# Mutating a nanobody against a bacterial DUF7352 domain-containing protein

A loop histidine is the most distinctive residue of the site examined here, on a bacterial DUF7352 domain-containing protein. It is the only ionizable side chain in an otherwise largely nonpolar patch of strands and loops. The binder was a 125-residue nanobody that approached this patch with its CDR1 and CDR3 loops. Residues are numbered sequentially along each chain, without an antibody numbering scheme.

Target sequence: MSRAVWKFVLTPKCTISMPEGAELLHVAAQGGEVCLWALVNPERPVETRRFRAFGTGHAIPAGLSLRFVGTALLAGGALVFHVFEERGQ

Starting nanobody: EVQLVESGGGLVEAGGSLRLSCVASGLSAWIGTLAWFRQVPGQEREFVSHIDLDDGSTYYADSVKGRFTISRDNAKNAMYLQMNELKPDDTAVYYCAAAAVNARGLTSPESYKFWGQGTQVTVSS

Backbone model:
Amino acid sequence: MSRAVWKFVLTPKCTISMPEGAELLHVAAQGGEVCLWALVNPERPVETRRFRAFGTGHAIPAGLSLRFVGTALLAGGALVFHVFEERGQ
Amino acid sequence: EVQLVESGGGLVEAGGSLRLSCVASGLSAWIGTLAWFRQVPGQEREFVSHIDLDDGSTYYADSVKGRFTISRDNAKNAMYLQMNELKPDDTAVYYCAAAAVNARGLTSPESYKFWGQGTQVTVSS
């Protein structure tokens, strides 16, 4: 089976099941939802990955290991959220 | 789309009570707080009360503490403001407002991105 791009719907703090080794491609708003697109190999075992989103100017808790993924604009730009993957446990 | 529609305003005698409703549609995990503000013509919007949509915690301006109660009915997507012991100084247009999850400065109108059109409350002496 060939690789594919899958869409995942995010919430401000969530865990997402993905095929192992998925490459995160883009974050954007679609239909009032914050979405993440990733390049996946559907044949690989599933793993869980964690995501956090913070609005512009909102506090980010100390002690988190975060890698930036992308920024989504909701509600015509009235809401701006910056999505990070939470790494490491 | 977040849409907020207030109702329940009207004319009431001083010392009376009134209950405002705000029907909120389009709320999502990205909206964290609902609030009431009020405005007298020629003045800036004044904070009245807010309620956290996750844990239900409430906060009140000092001028309304003990007289006003904010509450929420999740099943109806509605927020209420019970206003008791009304005074002429409570006369204003009352607005329902919504803020993003984790927004700061929740007593400031600038922190709220969505607003209803308002309902008039008039308290006669």
């Amino acid at each position: 089976m060939s690789r594919a791009v899958w869409k995942f719907v995010l919430t401000p703090k969530c865990t997402i099941s993905m095929p192992e080794g998925a490459e995160l491609l883009h974050v954007a708003a679609q239909g009032g939802e914050v979405c993440l697109w990733a390049l996946v190999n559907p044949e690989r075992p599933v793993e869980t990955r964690r995501f956090r989103a913070f609005g512009t100017g909102h506090a980010i808790p100390a002690g988190l290991s975060l890698r930036f993924v992308g920024t989504a604009l909701l509600a015509g730009g009235a809401l701006v959220f910056h999505v990070f993957e939470e790494r490491g446990q | 789309e977040v849409q907020l529609v207030e109702s329940g305003g009207g004319l009431v005698e001083a010392g009376g009570s009134l209950r405002l409703s705000c029907v909120a549609s389009g709320l999502s995990a990205w909206i964290g707080t609902l609030a009431w503000f009020r405005q007298v013509p020629g003045q800036e919007r004044e904070f009245v009360s807010h309620i956290d949509l996750d844990d239900g915690s409430t906060y009140y301006a000092d001028s309304v503490k003990g007289r006003f109660t904010i509450s929420r009915d999740n099943a109806k997507n509605a927020m209420y403001l019970q206003m008791n012991e009304l005074k002429p100084d409570d006369t204003a247009v009352y607005y329902c407002a919504a803020a993003a999850v984790n927004a700061r400065g929740l007593t400031s109108p600038e922190s709220y991105k969505f607003w209803g059109q308002g309902t008039q409350v008039t308290v006669s002496s």

All structures and outcomes described here are computed predictions, plausible but untested by experiment. At each step a script mutated the current lead, meaning the best design so far, and the variant was compared with it. Mutations always refer to the nanobody.

## Step 1: A29H and W30M

Against the starting design, A29H with W30M was predicted to give a far poorer binder. In CDR1, Ala29 had rested against target Thr11 and Pro12, while Trp30 also reached Val34, Ala53, Leu74 and Phe81. The variant could not be placed reliably. Methionine probably could not replace the broad indole ring, although histidine may also have crowded position 29.

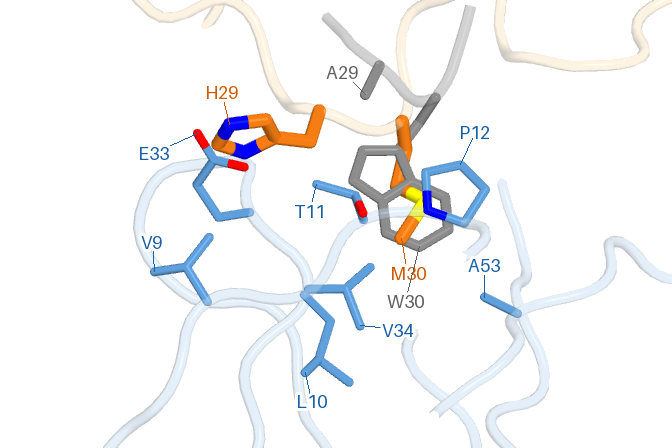
W30M and A29H near target Thr11, Pro12, Val34 and Ala53, with old side chains in gray, new ones in orange and target residues in blue. In every panel, a dashed line is a polar contact in that particular model; the text goes by what most predictions agree on, which may be fewer bonds.

## Step 2: I31M and F114G

With I31M and F114G, predicted affinity fell steeply. Ile31 in CDR1 had only grazed target Leu79, whereas Phe114 in CDR3 had lain against Ala75 and Leu79. No dependable complex emerged. Glycine removed that hydrophobic cover entirely, a plausible but unisolated cause.

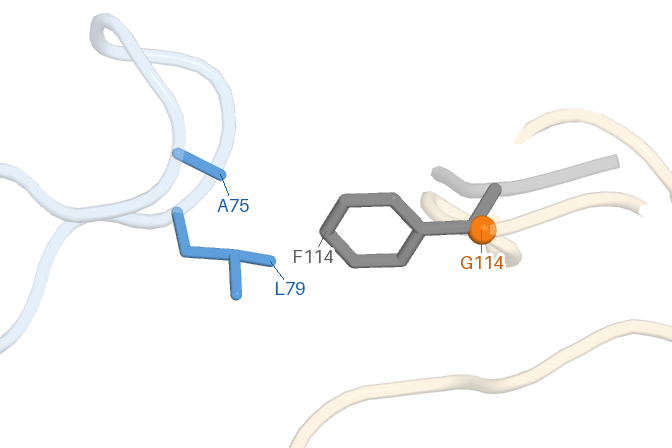
F114G beside target Ala75 and Leu79.

## Step 3: V101M and A103Y

Our calculations indicated that V101M with A103Y strongly disfavored complex formation. In CDR3, Val101 had contacted target Pro12 and Phe81 and hydrogen-bonded through its backbone to His58, which Ala103 merely brushed. The variant's position was uncertain, leaving open whether either longer side chain fitted.

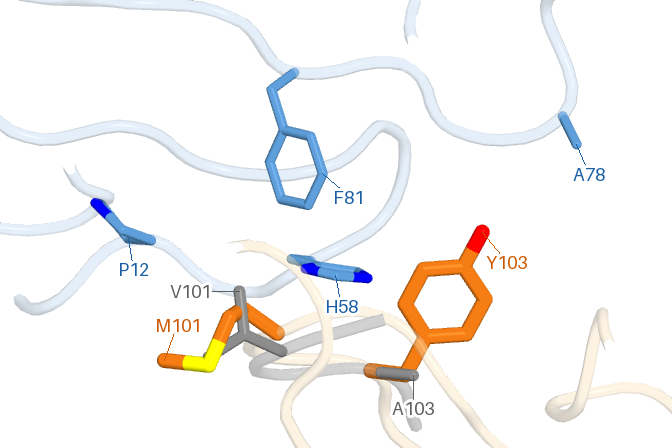
V101M and A103Y with target Pro12, His58, Ala78 and Phe81.

## Step 4: N102G and F114L

Carrying N102G and F114L, the nanobody was predicted to bind more strongly, and it became the current lead. In CDR3, Gly102 gave up the packing and backbone hydrogen bond that Asn102 had made with target His58, keeping only a faint contact. Leu114 preserved the nonpolar contacts with Ala75 and Leu79. These contacts do not explain the gain, though glycine may have let the loop relax.

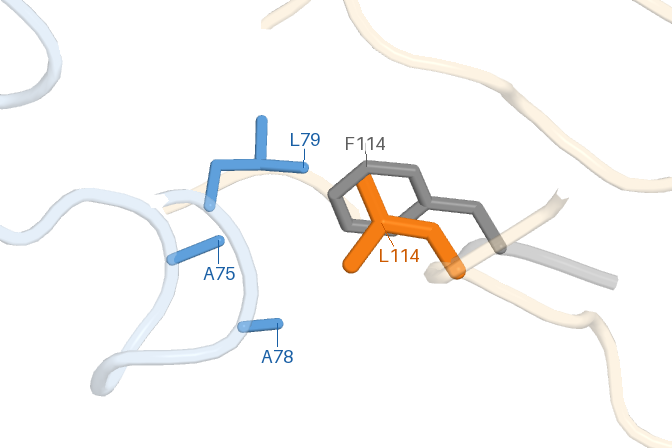
F114L among target Ala75, Ala78 and Leu79.

## Step 5: V101P and K113H

Given V101P and K113H, the nanobody was expected to bind far less readily than the current lead. Val101 had met target Pro12, His58 and Phe81, and Lys113 in CDR3 had leaned on Leu79. No trustworthy arrangement was found. Proline restricts the backbone, and histidine lacks lysine's long aliphatic stem, so either could have contributed.

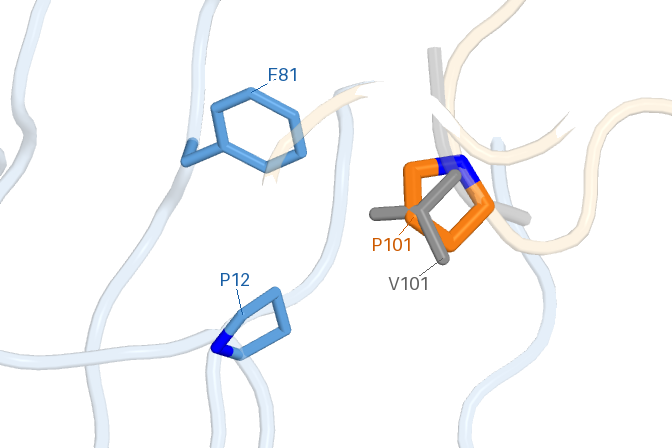
V101P near target Pro12 and Phe81.

## Step 6: S28T and V101P

The computed effect of S28T and V101P on binding was severely detrimental. In CDR1, Thr28 lost serine's marginal contact with target Gly32. Pro101 kept the backbone hydrogen bond to His58 and the contact with Phe81, but no longer sat against Pro12. That loss may have mattered, even though the nanobody's Trp30 gained a contact with target Leu10.

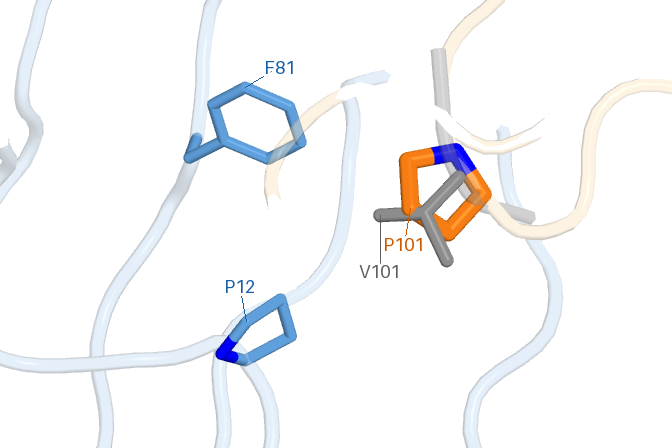
V101P alongside target Pro12 and Phe81.

## Step 7: S28T and G102L

Relative to the current lead, S28T with G102L was predicted to leave a poorer binder. Thr28 skimmed target Gly32 just as serine had. Leu102 settled against Phe54 and His58, adding contact that glycine had lacked. Any benefit was perhaps outweighed by reduced backbone freedom.

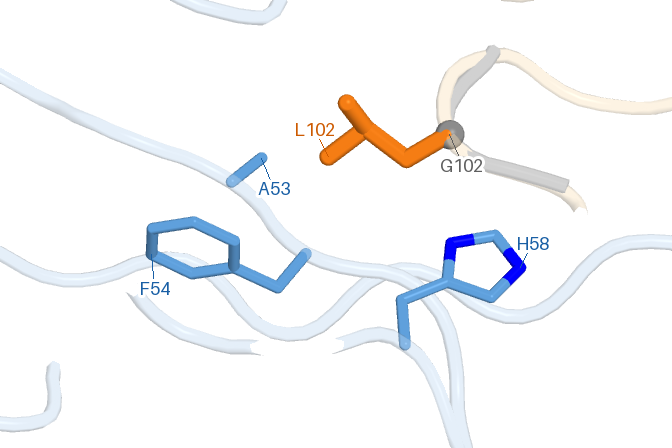
G102L beside target Ala53, Phe54 and His58.

## Step 8: G102S and L114Y

For G102S with L114Y, modelled affinity was greatly diminished. Ser102 lay against target His58 and gained hydrogen bonds to it, including one through the backbone. Tyr114 retained Leu79 but lost Ala75. A large, hydroxyl-bearing ring may have suited this nonpolar spot badly, and the new hydrogen bonds did not rescue the pair.

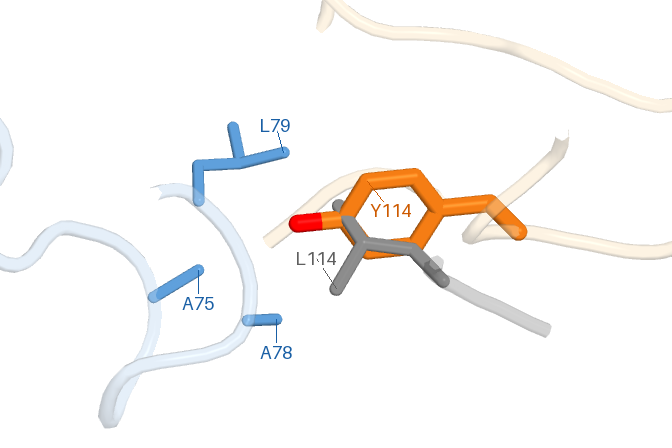
L114Y with target Ala75, Ala78 and Leu79.

## Step 9: G102Q and L114E

The calculations indicated that G102Q and L114E heavily disfavored the complex. Gln102 rested on target His58 and hydrogen-bonded to the backbone of Ala53 and Gly55, while Glu114 lost Leu79 and scarcely reached Ala75. Elsewhere in the nanobody, Trp30 gained packing and a hydrogen bond with target Leu10, Ala100 met target Leu79, and Val101 lost its bond to His58. A carboxylate beside hydrophobic residues was a likely liability.

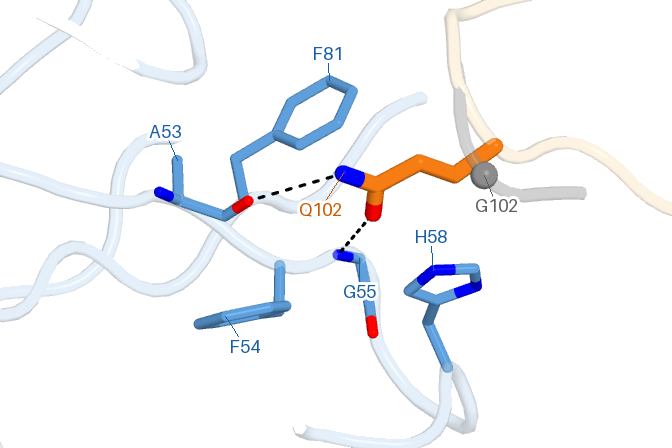
G102Q near target Ala53, Phe54, Gly55 and His58.

## Step 10: I31P and L114M

With I31P and L114M, the predicted interaction was far weaker than that of the current lead. Ile31 had made slight contact with target Leu79, and Leu114 had covered Ala75 and Leu79. The variant found no credible placement. Since methionine is a conservative replacement, distortion of CDR1 by a proline next to Trp30 was a reasonable suspicion.

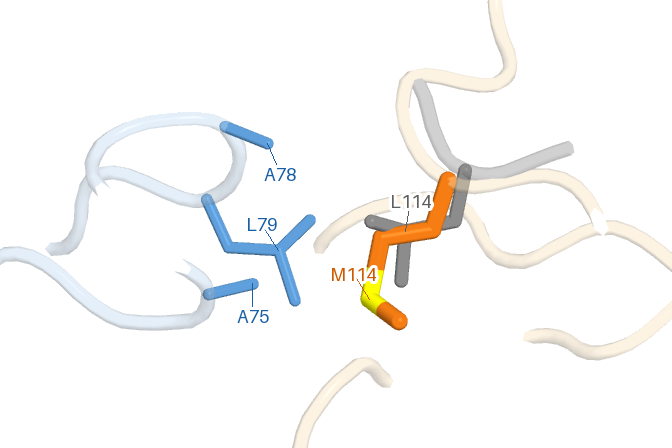
L114M near target Ala75, Ala78 and Leu79.

## Step 11: G102A and L114F

Bearing G102A and L114F, the nanobody was predicted to engage the target much less readily. Ala102 touched target His58 as lightly as glycine had, and the restored Phe114 added Ala78 to Ala75 and Leu79. The contacts offered no explanation for the decline, but reinforced the impression that glycine and leucine suited these positions.

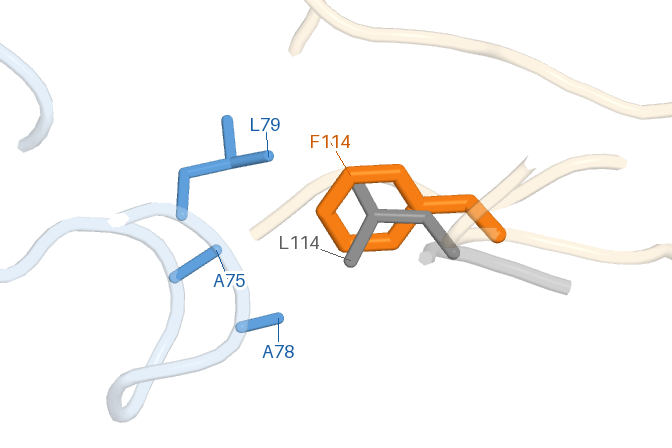
L114F against target Ala75, Ala78 and Leu79.

## Step 12: A100S and V101P

The modelled effect of A100S with V101P was sharply unfavorable. Ser100 in CDR3 kept alanine's contact with target Phe81. Pro101, however, lost valine's hydrogen bond and only skirted Pro12, His58 and Phe81, while the nanobody's Lys113 left target Leu79. The loop appeared to have loosened, consistent with the earlier proline variants at 101.

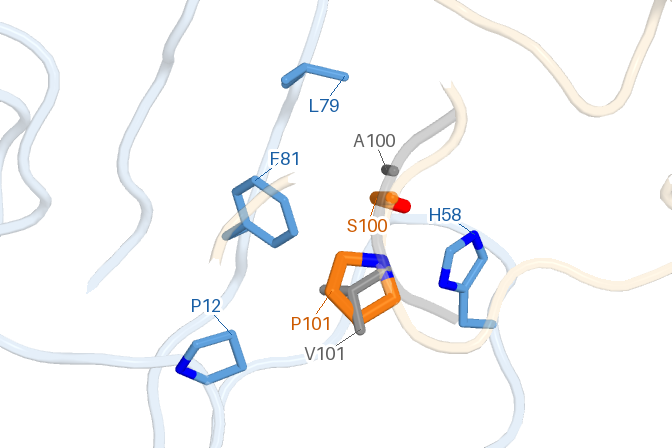
V101P and A100S with target Pro12, His58, Leu79 and Phe81.

## Step 13: S28N and V101Y

Against the current lead, S28N with V101Y was predicted to give a better binder, and both were carried forward. Asn28 turned serine's glancing contact into a hydrogen bond to the backbone of target Gly32. Tyr101 preserved valine's contacts with Pro12 and Phe81 and its backbone bond to His58, and the nanobody's Trp30 gained target Leu10. An amide suits exposed backbone, and an aromatic ring suits proline and phenylalanine, so either mutation may have helped.

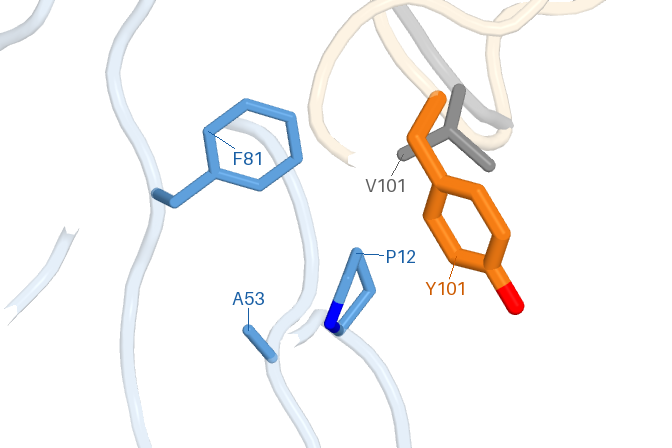
V101Y among target Pro12, Ala53 and Phe81.

## Step 14: A100S and G102L

Under A100S and G102L, computed affinity dropped far below that of the new lead. Ser100 stayed on target Phe81. Leu102 reached Phe54 and Phe81 and bonded to His58 through its backbone, while neighboring Tyr101 lost both His58's hydrogen bond and Phe81. Leucine seemed to displace its neighbor, and a new hydrogen bond from Trp30 to the backbone of target Leu10 did not compensate.

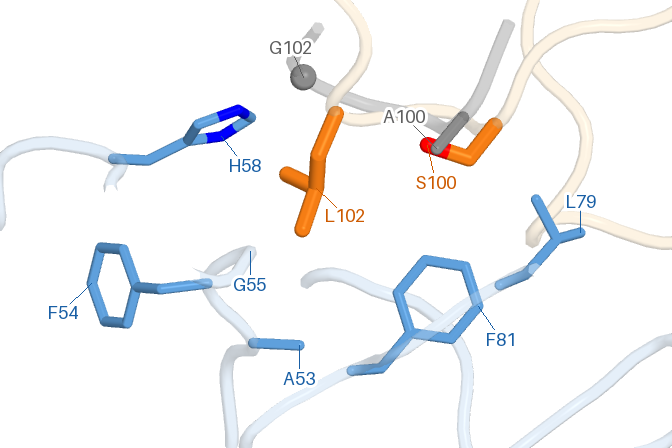
G102L and A100S near target Phe54, His58, Leu79 and Phe81.

## Step 15: Y101H and L114R

Our calculations indicated that Y101H with L114R strongly opposed complex formation. His101 retained tyrosine's contacts with target Pro12, His58 and Phe81. Leu114 by now only brushed Ala75 and Ala78, and Arg114 brushed Ala75 alone. With so little change in contacts, the cost may have come from bringing a more polar ring and a charge to nonpolar surface.

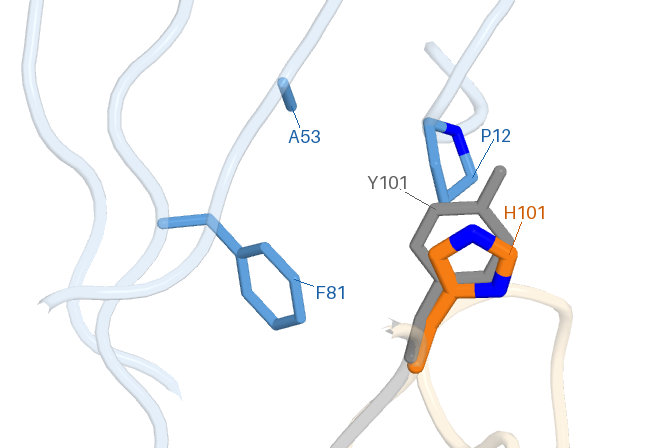
Y101H beside target Pro12, Ala53 and Phe81.

## Step 16: A29V and A100V

Carrying A29V and A100V, the nanobody was expected to interact far more weakly than the current lead. Ala29 had fitted against target Thr11 and Pro12, and Ala100 against Phe81. The complex could not be modelled with confidence, suggesting that at least one position lacked room for a branched side chain.

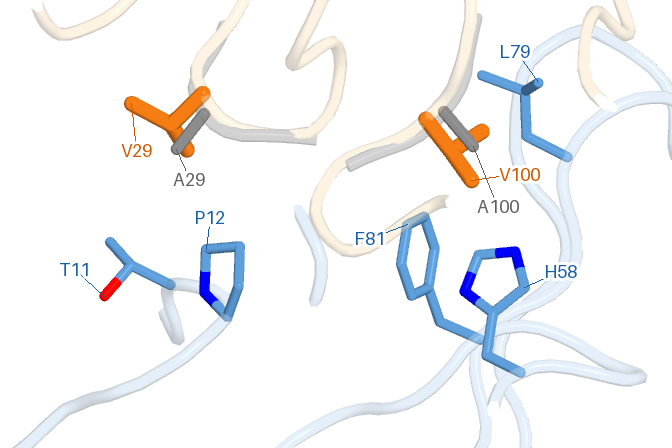
A100V and A29V with target Thr11, Pro12, Leu79 and Phe81.

## Step 17: Y101V and G102S

After Y101V and G102S, the nanobody was predicted to bind much less readily. Val101 kept tyrosine's target partners, and Ser102 added packing and a hydrogen bond to His58, but Trp30 lost target Leu10. Valine had served in an earlier lead, which cast some suspicion on serine, although the loss of the aromatic ring may also have counted.

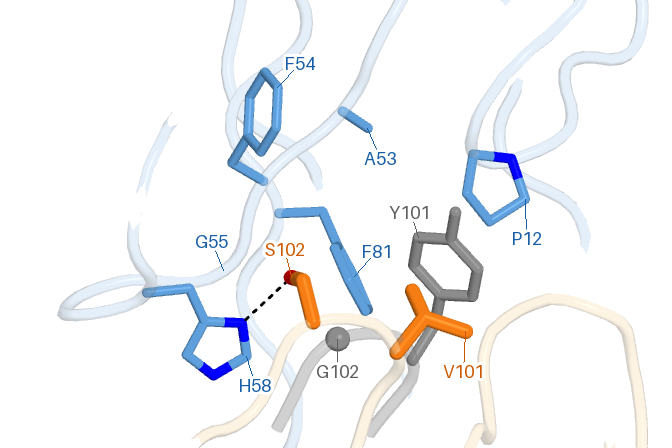
Y101V and G102S near target Pro12, Phe54, His58 and Phe81.

## Step 18: Y101N and G102P

The predicted effect of Y101N and G102P on binding was highly detrimental. Tyr101 had engaged target Pro12, His58 and Phe81, with Gly102 just reaching His58. No reliable binding mode was obtained. A small polar residue replaced the ring and a rigid one replaced glycine, each a plausible cause.

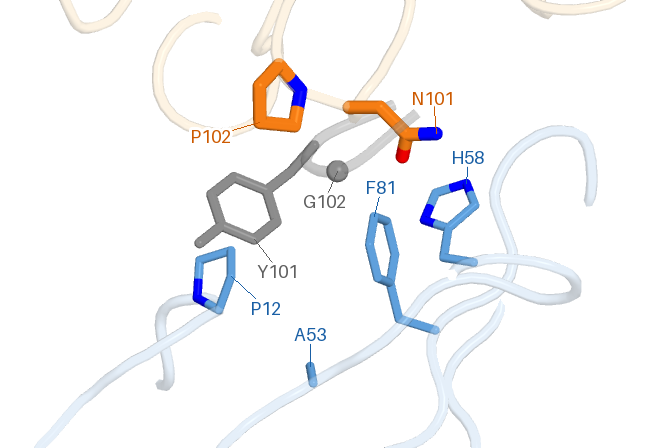
Y101N and G102P, overlaid on the earlier design's pose, with target Pro12, Ala53, His58 and Phe81.

## Step 19: W30I and A100V

Compared with the current lead, W30I with A100V was predicted to leave a far poorer binder. Trp30 had spanned target Leu10, Thr11, Pro12, Val34, Ala53, Leu74 and Phe81, and Ala100 had adjoined Phe81. The variant's placement was unresolved. Isoleucine was probably too small for that surface, though Val100 had also appeared in an earlier unsuccessful pair.

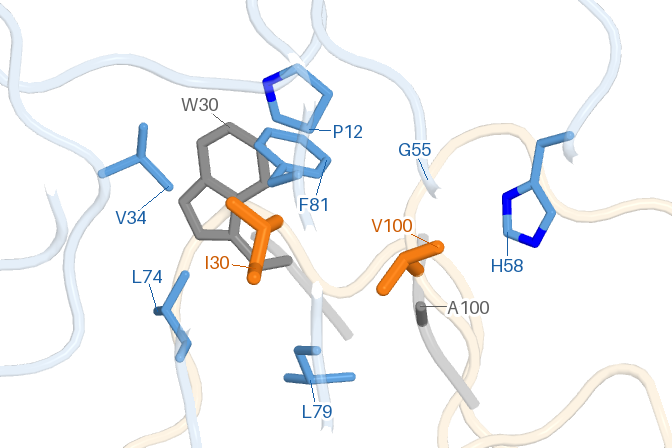
W30I and A100V with target Pro12, Val34, Leu74 and Phe81.

## The final design and what the target favors

The best design overall came from step 13 and combined S28N, V101Y, N102G and F114L. It was predicted to bind far better than the starting nanobody, with moderate confidence in the modelled interface.

Final nanobody: EVQLVESGGGLVEAGGSLRLSCVASGLNAWIGTLAWFRQVPGQEREFVSHIDLDDGSTYYADSVKGRFTISRDNAKNAMYLQMNELKPDDTAVYYCAAAAYGARGLTSPESYKLWGQGTQVTVSS

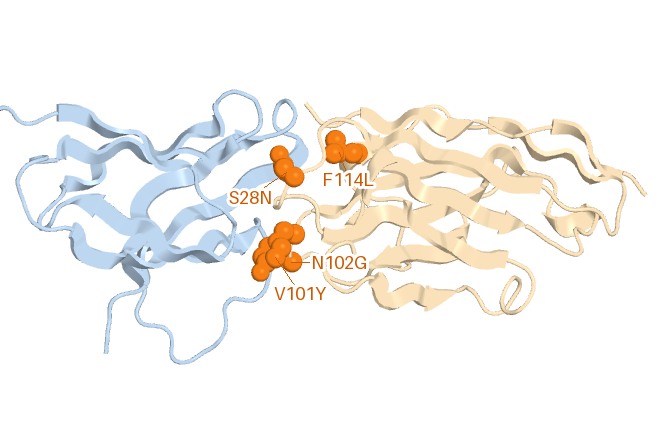
The final complex, with the target in pale blue, the nanobody in pale orange and side chains that differ from the start as orange spheres.

Because mutations came in pairs, preferences at single positions remain inferences. The predictions favored a tryptophan at nanobody position 30, spread across the target's hydrophobic patch, and a tyrosine at 101, lying against target Pro12 and Phe81 with its backbone bonded to His58. Around these, they favored small alanines at 29 and 100, an asparagine at 28 for the backbone of target Gly32, and a lysine at 113 against target Ala78 and Leu79. Glycine at 102 and leucine at 114 were preferred despite their light final contacts.

The predictions argued against shrinking Trp30, placing proline at 31, 101 or 102, and putting a charge at 114. Every variant that gave Gly102 a side chain fared worse, even when it added hydrogen bonds, so extra contacts near target His58 were no guide to better predicted binding.